Engineer: The target is a ketosteroid isomerase-like protein from Luteibacter: MLIVGTSAVAGECKDAASVVRAMFDAFNRHDAAAMVAAYAPDAELLSPDFCAPRRGHEDVRRTYQALFDDAPDIVDTIDEMVVQGDRVAVLFHSRGTAGGQPFEVPIAAFITVSDGLIVRDRSVFQPSPGACLP

The starting nanobody, numbered sequentially rather than by an antibody scheme, is: EVQLVESGGGQVETGGSLRLSCQASGSTFSSYGLAWFRQRPGKEREFVATILSLGGVTTYGSSVKGRFTISRDNAKSTVYLQMNSLKPEDTAVYYCYAKRGSYRSWGQGTQVTVSS

A model of the two together, with the target as the first chain:
């Protein structure tokens, strides 16, 4: 266990990489509650899919629950992770089926961690042919 | 609950194009997975295309991939099917479909007829 050096309540040592890996593990369990717990109460979620940033625990929960409902077999596989202090860049693939057909989306995410929680999660990927979601 | 109304069907020559629309009303449109299905004469309803709520992910049935494009406009609560390079085999009733969790909703269908 690695001490992160925060003045917060003594808990598990959590470097930024460990926080991000735990979030991906929760994603792959389709556990929206566990995912929400990885995000700060005022965390921002940014994506080409969203016209404006989504913010806070209710938005995080809604976003991921909708995806798990749509693609019940979705799995994210981390391909590469680069860490500098509290910032994590992740290249990963999201895979599943929809309408009985496979899909695979390469995604890059730039994630900022503060006090053991994700405060900002910005995804970049090839936009869909539709308009962004409100 | 969501209600779905298709439009844009009609008759077209082989090689032609049509754009189907499906207008949704009721619940929040952006939270649904959306799809098009079709029923050809004497056949069971079959998958055509879907667009997920997150990531803009689309998938297509093998017989339409490369010719058909699904898209959505959340501001207008509308899902579209652009159908290009149409063939007589594409003649069918096309149905809009929405799902969220265990909830499912079907539109009434719109007829597409592709003449030789």

How does it sit?

Analyst: Mainly on CDR2, whose residues 52 to 59 meet the target's acidic Asp49 and Asp70 and nonpolar Leu67, Ala98 and Phe103. CDR1, CDR3 and the framework add contacts. All structures and binding effects here are inferred by computation, not observed.

Engineer: The first step is G33R+S53T. Binder Gly33 and Ser53 both hydrogen-bond to target Asp70. Good idea or bad idea?

Analyst: Bad idea; predicted binding drops sharply. No reliable pose emerges. Crowding near Asp70 is plausible, but neither change can be singled out.

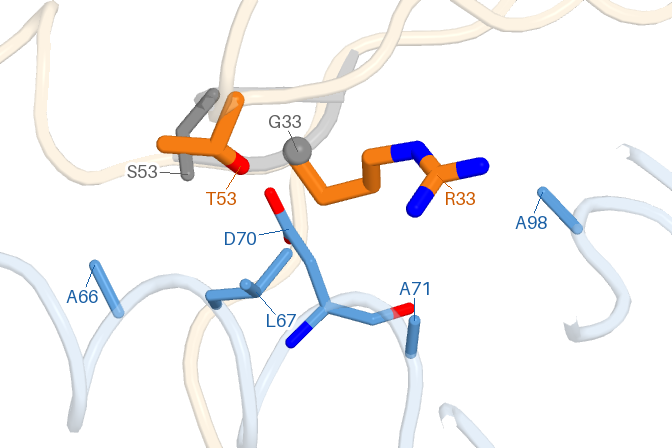
G33R+S53T overlaid on the earlier pose near target Asp70 and Ala98, with old side chains gray, new ones orange and target residues blue. In every panel, a dashed line is a polar contact in that particular model; the discussion ignores those that don't recur across predictions.

Engineer: Does S53E, replacing that same serine, improve complementarity?

Analyst: No, modelled binding is far worse, with no dependable pose. Target Asp70 probably repels the glutamate.

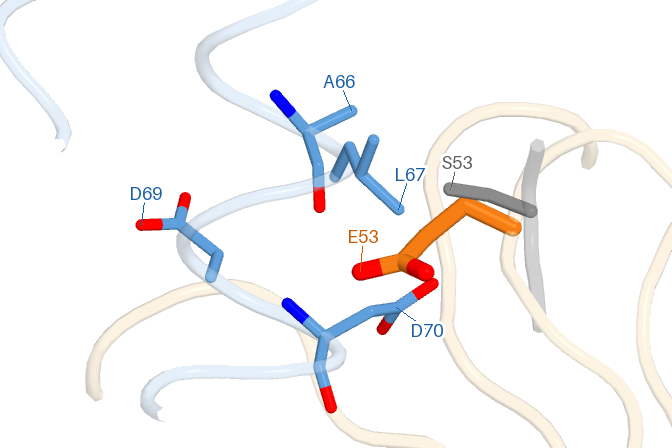
S53E overlaid near target Asp69 and Asp70.

Engineer: What verdict would you give S53R+L54M+R100L? Besides Ser53, it replaces Leu54, which rests against target Phe50, Thr63 and Leu67, and CDR3's Arg100, which grazes target Asp69.

Analyst: Unfavourable; expected binding falls steeply. The placement is too uncertain to show which change is responsible.

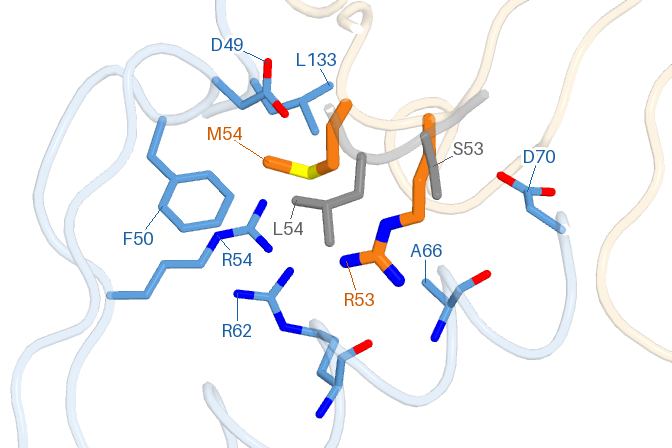
S53R+L54M overlaid near target Phe50, Ala66 and Asp70.

Engineer: L54T+G55L+G56S replaces that leucine and two glycines whose backbones hydrogen-bond to target Asp49. Good or bad?

Analyst: Bad; computed binding drops a long way, and the pose is doubtful. Altering three consecutive residues may distort the CDR2 turn.

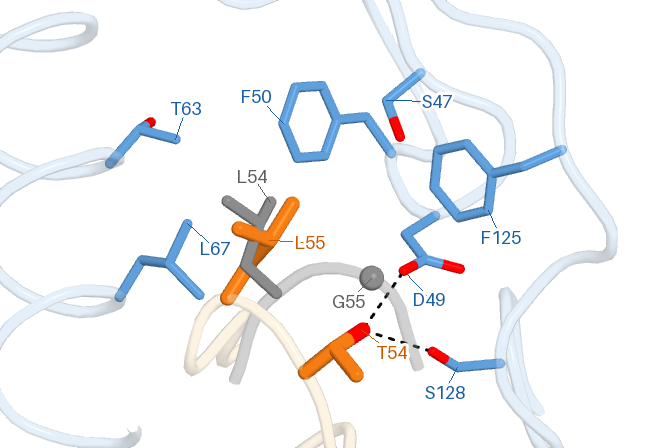
L54T+G55L beside target Asp49, Phe50, Leu67 and Phe125.

Engineer: CDR3's Gly101 only brushes target Asp69. Does G101H improve the fit?

Analyst: No, predicted binding worsens greatly, leaving no trustworthy pose. So faint a contact doesn't explain that; perhaps the loop needs glycine's flexibility.

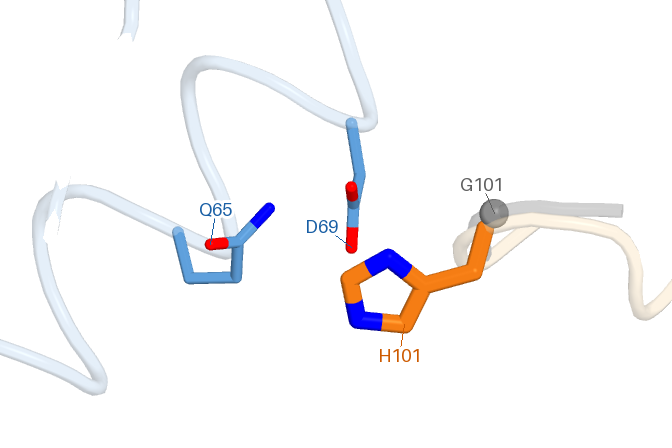
G101H overlaid near target Gln65 and Asp69.

Engineer: Your verdict on S30I+G33Q in CDR1? Ser30 skims target Leu133 and Pro134, and Gly33 has its backbone bond to target Asp70.

Analyst: Unfavourable; modelled binding goes far down, without a settled pose. A long side chain at binder position 33 is again a suspect, though it isn't isolated.

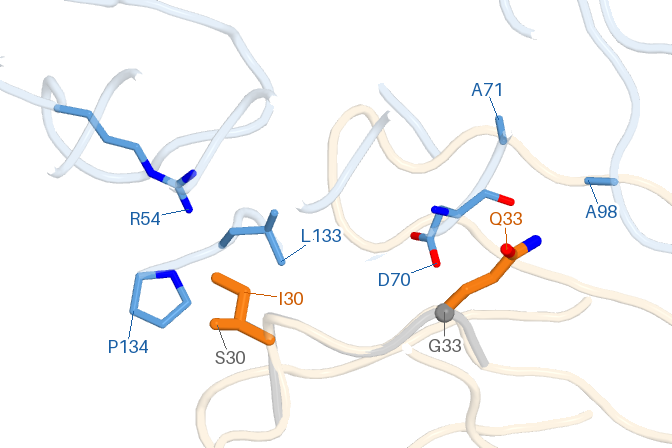
S30I+G33Q overlaid near target Asp70, Leu133 and Pro134.

Engineer: Is T59N a good idea? Binder Thr59 hydrogen-bonds to the backbone of target Ala98 and lies against Ala98, Gln101 and Phe103.

Analyst: A bad one; expected affinity plunges, and no convincing pose remains. Asparagine can hydrogen-bond too, so threonine's branched shape and methyl group probably matter.

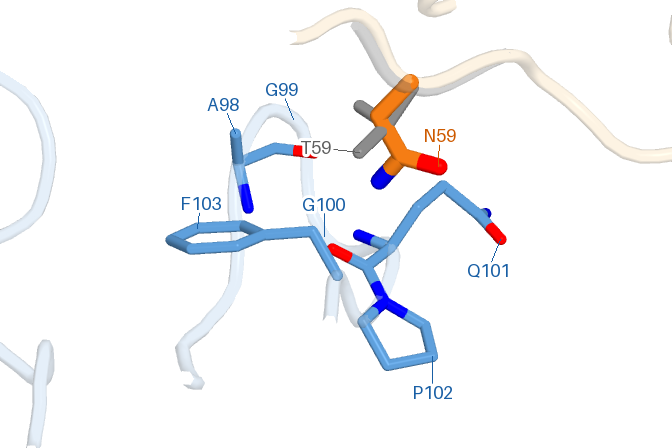
T59N overlaid near target Ala98, Gln101 and Phe103.

Engineer: The starting design is still the current lead. Does G55L alone improve complementarity, where glycine offers just a backbone bond to target Asp49?

Analyst: Yes, predicted binding improves greatly, making this the current lead. Leu55 keeps the bond and reaches target Leu67 and Phe125, while binder Leu54 gains contact with Asp49. Leucine likely fills a hydrophobic pocket that glycine leaves empty. The earlier triple change therefore seems to suffer from L54T, G56S or both.

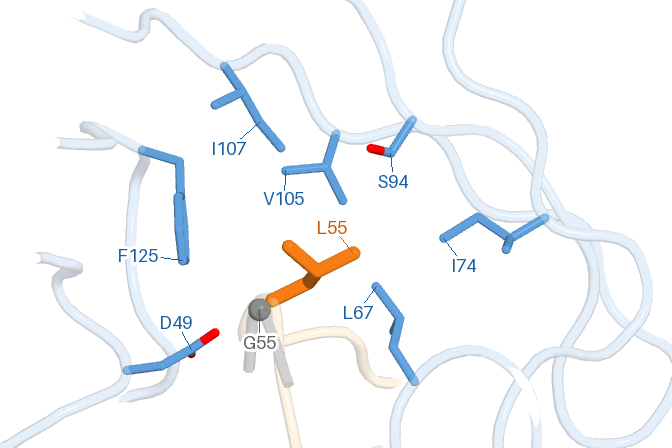
G55L among target Asp49, Leu67 and Phe125.

Engineer: How would you judge T58I? Binder Thr58 hardly reaches target Ser128.

Analyst: Neutral; computed binding is about flat, so the current lead stays. Ile58 meets target Ser128 and Pro129, but binder Leu52 leaves target Phe103, and binder Ser53 loses its backbone bond to target Asp70. Gains and losses may cancel.

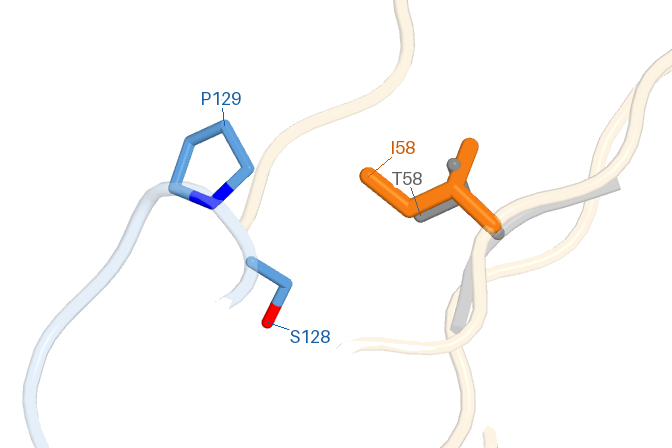
T58I beside target Ser128 and Pro129.

Engineer: L55E replaces the leucine touching target Leu67 and Phe125. Good idea or bad?

Analyst: Bad; predicted binding drops heavily, with no credible pose. Burying a negative charge in a greasy pocket beside target Asp49 is probably costly.

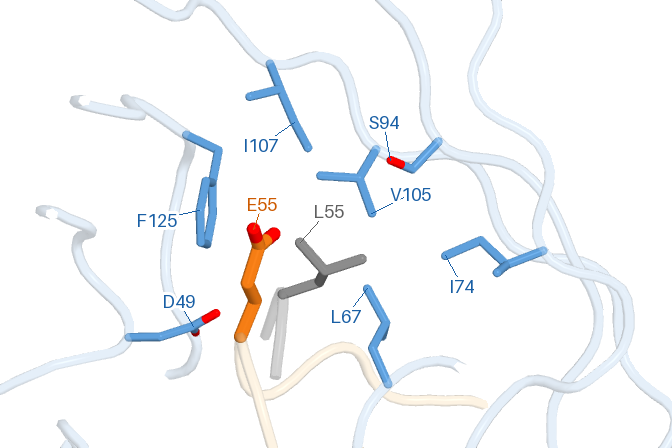
L55E overlaid near target Asp49, Leu67 and Phe125.

Engineer: Does S30A+S53R+T58I improve the interface? Ser30 lightly touches target Leu133 and Pro134, Ser53 bonds to target Asp70, and Thr58 grazes target Ser128.

Analyst: Yes, modelled binding improves, and all three join Leu55 in the current lead. Arg53 forms a salt bridge with target Asp70 and hydrogen-bonds to the backbone of target Ala66. Ala30 settles against target Pro134, while Ile58 remains marginal. Charge pairing is the likeliest help, but it isn't isolated, and S53R also appears in an earlier losing combination, so context matters.

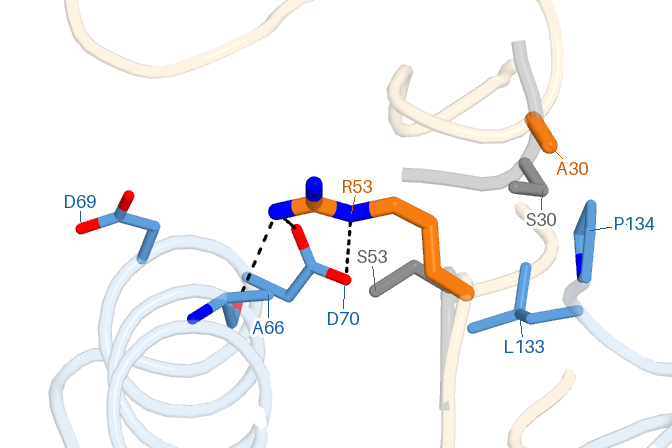
S30A+S53R beside target Ala66, Asp70 and Pro134.

Engineer: What's the verdict on T50V+L54M? Thr50 contacts target Ala98, and Leu54 now contacts target Asp49, Ala66, Leu67 and Leu133.

Analyst: Neutral; expected binding holds roughly steady, and neither is kept. Both new residues preserve those contacts, and Met54 adds target Thr63. They seem to do much the same jobs as the old ones.

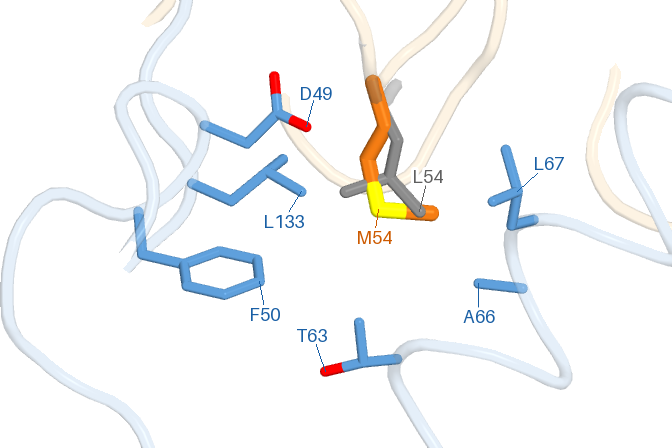
L54M among target Thr63, Ala66, Leu67 and Leu133.

Engineer: Is G56V good or bad? Binder Gly56 sits lightly against target Asp49 and the stretch from Phe125 to Ser128.

Analyst: Bad; computed binding falls sharply. Val56 touches target Pro127, but framework Arg72 loses contact with target Ala131, and framework Asn74 loses its bond to the backbone of target Cys132. The added bulk may displace the target's tail.

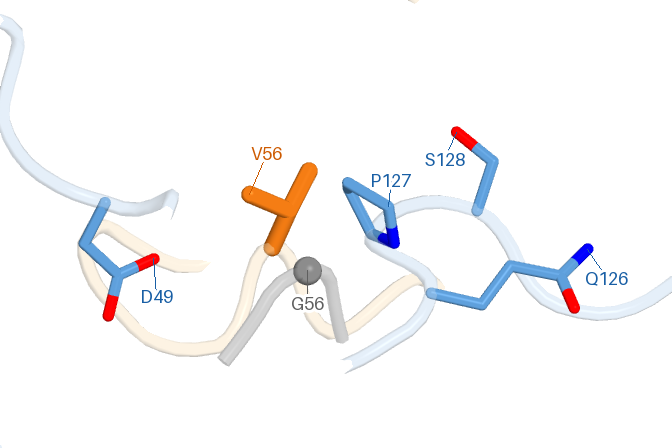
G56V beside target Asp49, Pro127 and Ser128.

Engineer: Does L55Y improve on leucine's fit against target Leu67 and Phe125?

Analyst: No, predicted binding worsens. Tyr55 keeps those contacts and adds target Ile74, Ser94 and Ile107, while binder Leu54 loses target Leu133. The ring may be too large, or its hydroxyl costly to bury.

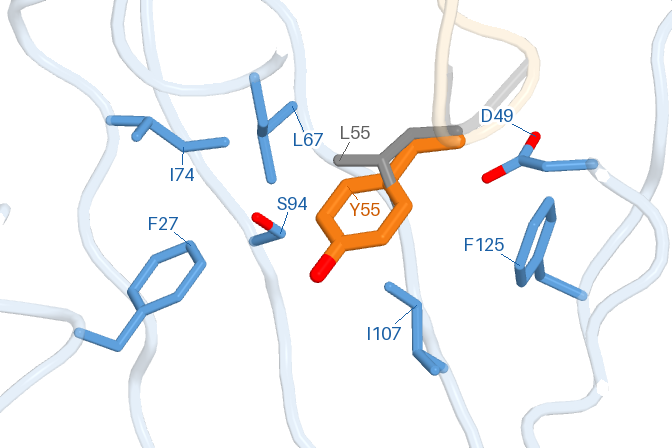
L55Y among target Leu67, Ile74, Ser94, Ile107 and Phe125.

Engineer: Your verdict on S31E+G33S? In the current lead, neither CDR1 residue touches the target consistently.

Analyst: Favourable; modelled binding goes up, and both are carried forward. Ser33 hydrogen-bonds to target Asp70, while Glu31 just brushes target Arg54, Leu133 and Pro134. Some contacts go, including binder Ala30's with Pro134. Serine may fit where arginine and glutamine are too long, and Glu31 may feel Arg54's positive charge, but their shares can't be separated.

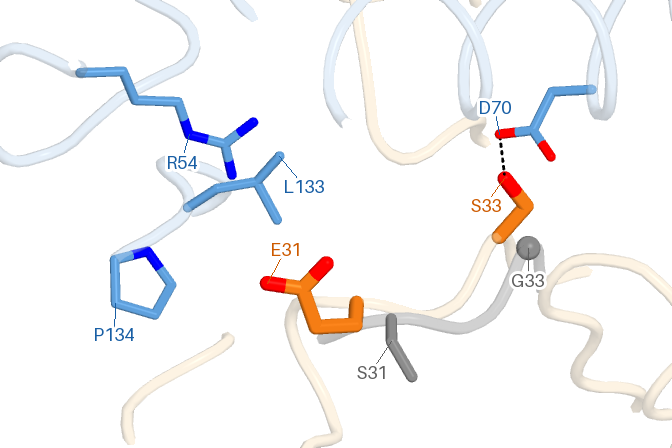
S31E+G33S beside target Arg54, Asp70 and Pro134.

Engineer: R53N+L55W+I58N: good idea or bad? Arg53 pairs with target Asp70, Leu55 nestles against target Leu67 and Phe125, and Ile58 skims target Ser128.

Analyst: Bad; expected binding drops greatly. Asn53 contacts target Leu133 instead, Asn58 has no stable partner, and Trp55 reaches more of the pocket, including target Val105 and Ile107. Binder Leu54 shifts off target Ala66 and Leu133. The lost salt bridge and an overfilled pocket could both contribute.

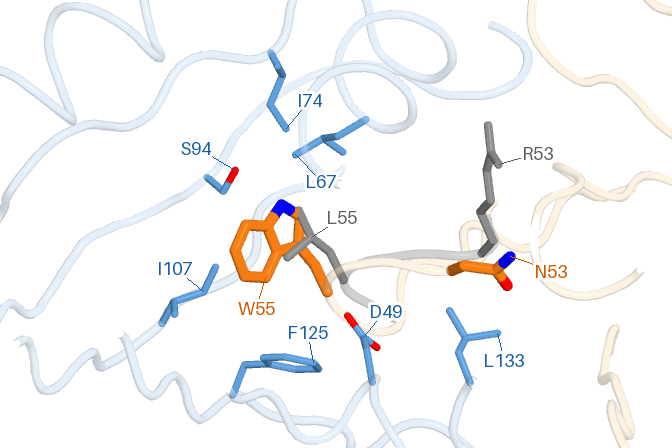
R53N+L55W near target Leu67, Ile107, Phe125 and Leu133.

Engineer: Which design is best overall?

Analyst: The one carrying S30A+S31E+G33S+S53R+G55L+T58I, predicted to bind far better than the start, with a confidently modelled interface: EVQLVESGGGQVETGGSLRLSCQASGSTFAEYSLAWFRQRPGKEREFVATILRLLGVITYGSSVKGRFTISRDNAKSTVYLQMNSLKPEDTAVYYCYAKRGSYRSWGQGTQVTVSS

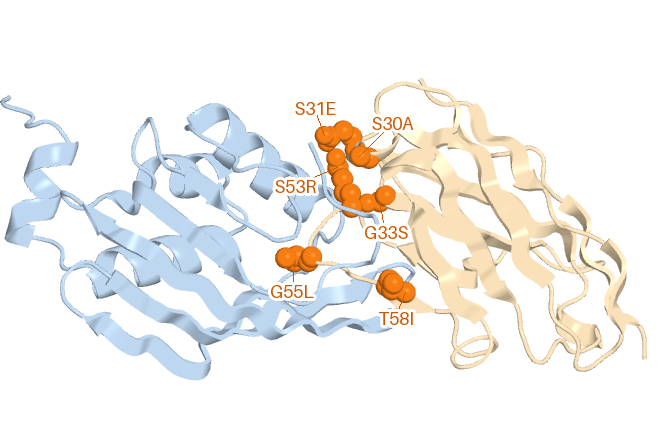
The final complex, with the target pale blue, the binder pale orange and side chains that differ from the start as orange spheres.

Engineer: So what does this target want from a binder?

Analyst: The predictions most clearly favour a medium-sized hydrophobic side chain at binder position 55, against target Leu67 and Phe125, with its backbone bonded to target Asp49. Around target Asp70 they favour a positive residue at 53 and a small hydrogen-bond donor at 33, though both rest on combined changes. They also favour keeping binder Gly56, Thr59 and Gly101, with a nonpolar residue such as leucine or methionine at 54. Positions 50 and 58 tolerate valine and isoleucine respectively.

They argue against acidic residues at 53 or 55, large aromatics at 55, bulk at 56 and, less certainly, long side chains at 33. Touching more of the target does not by itself improve predicted binding.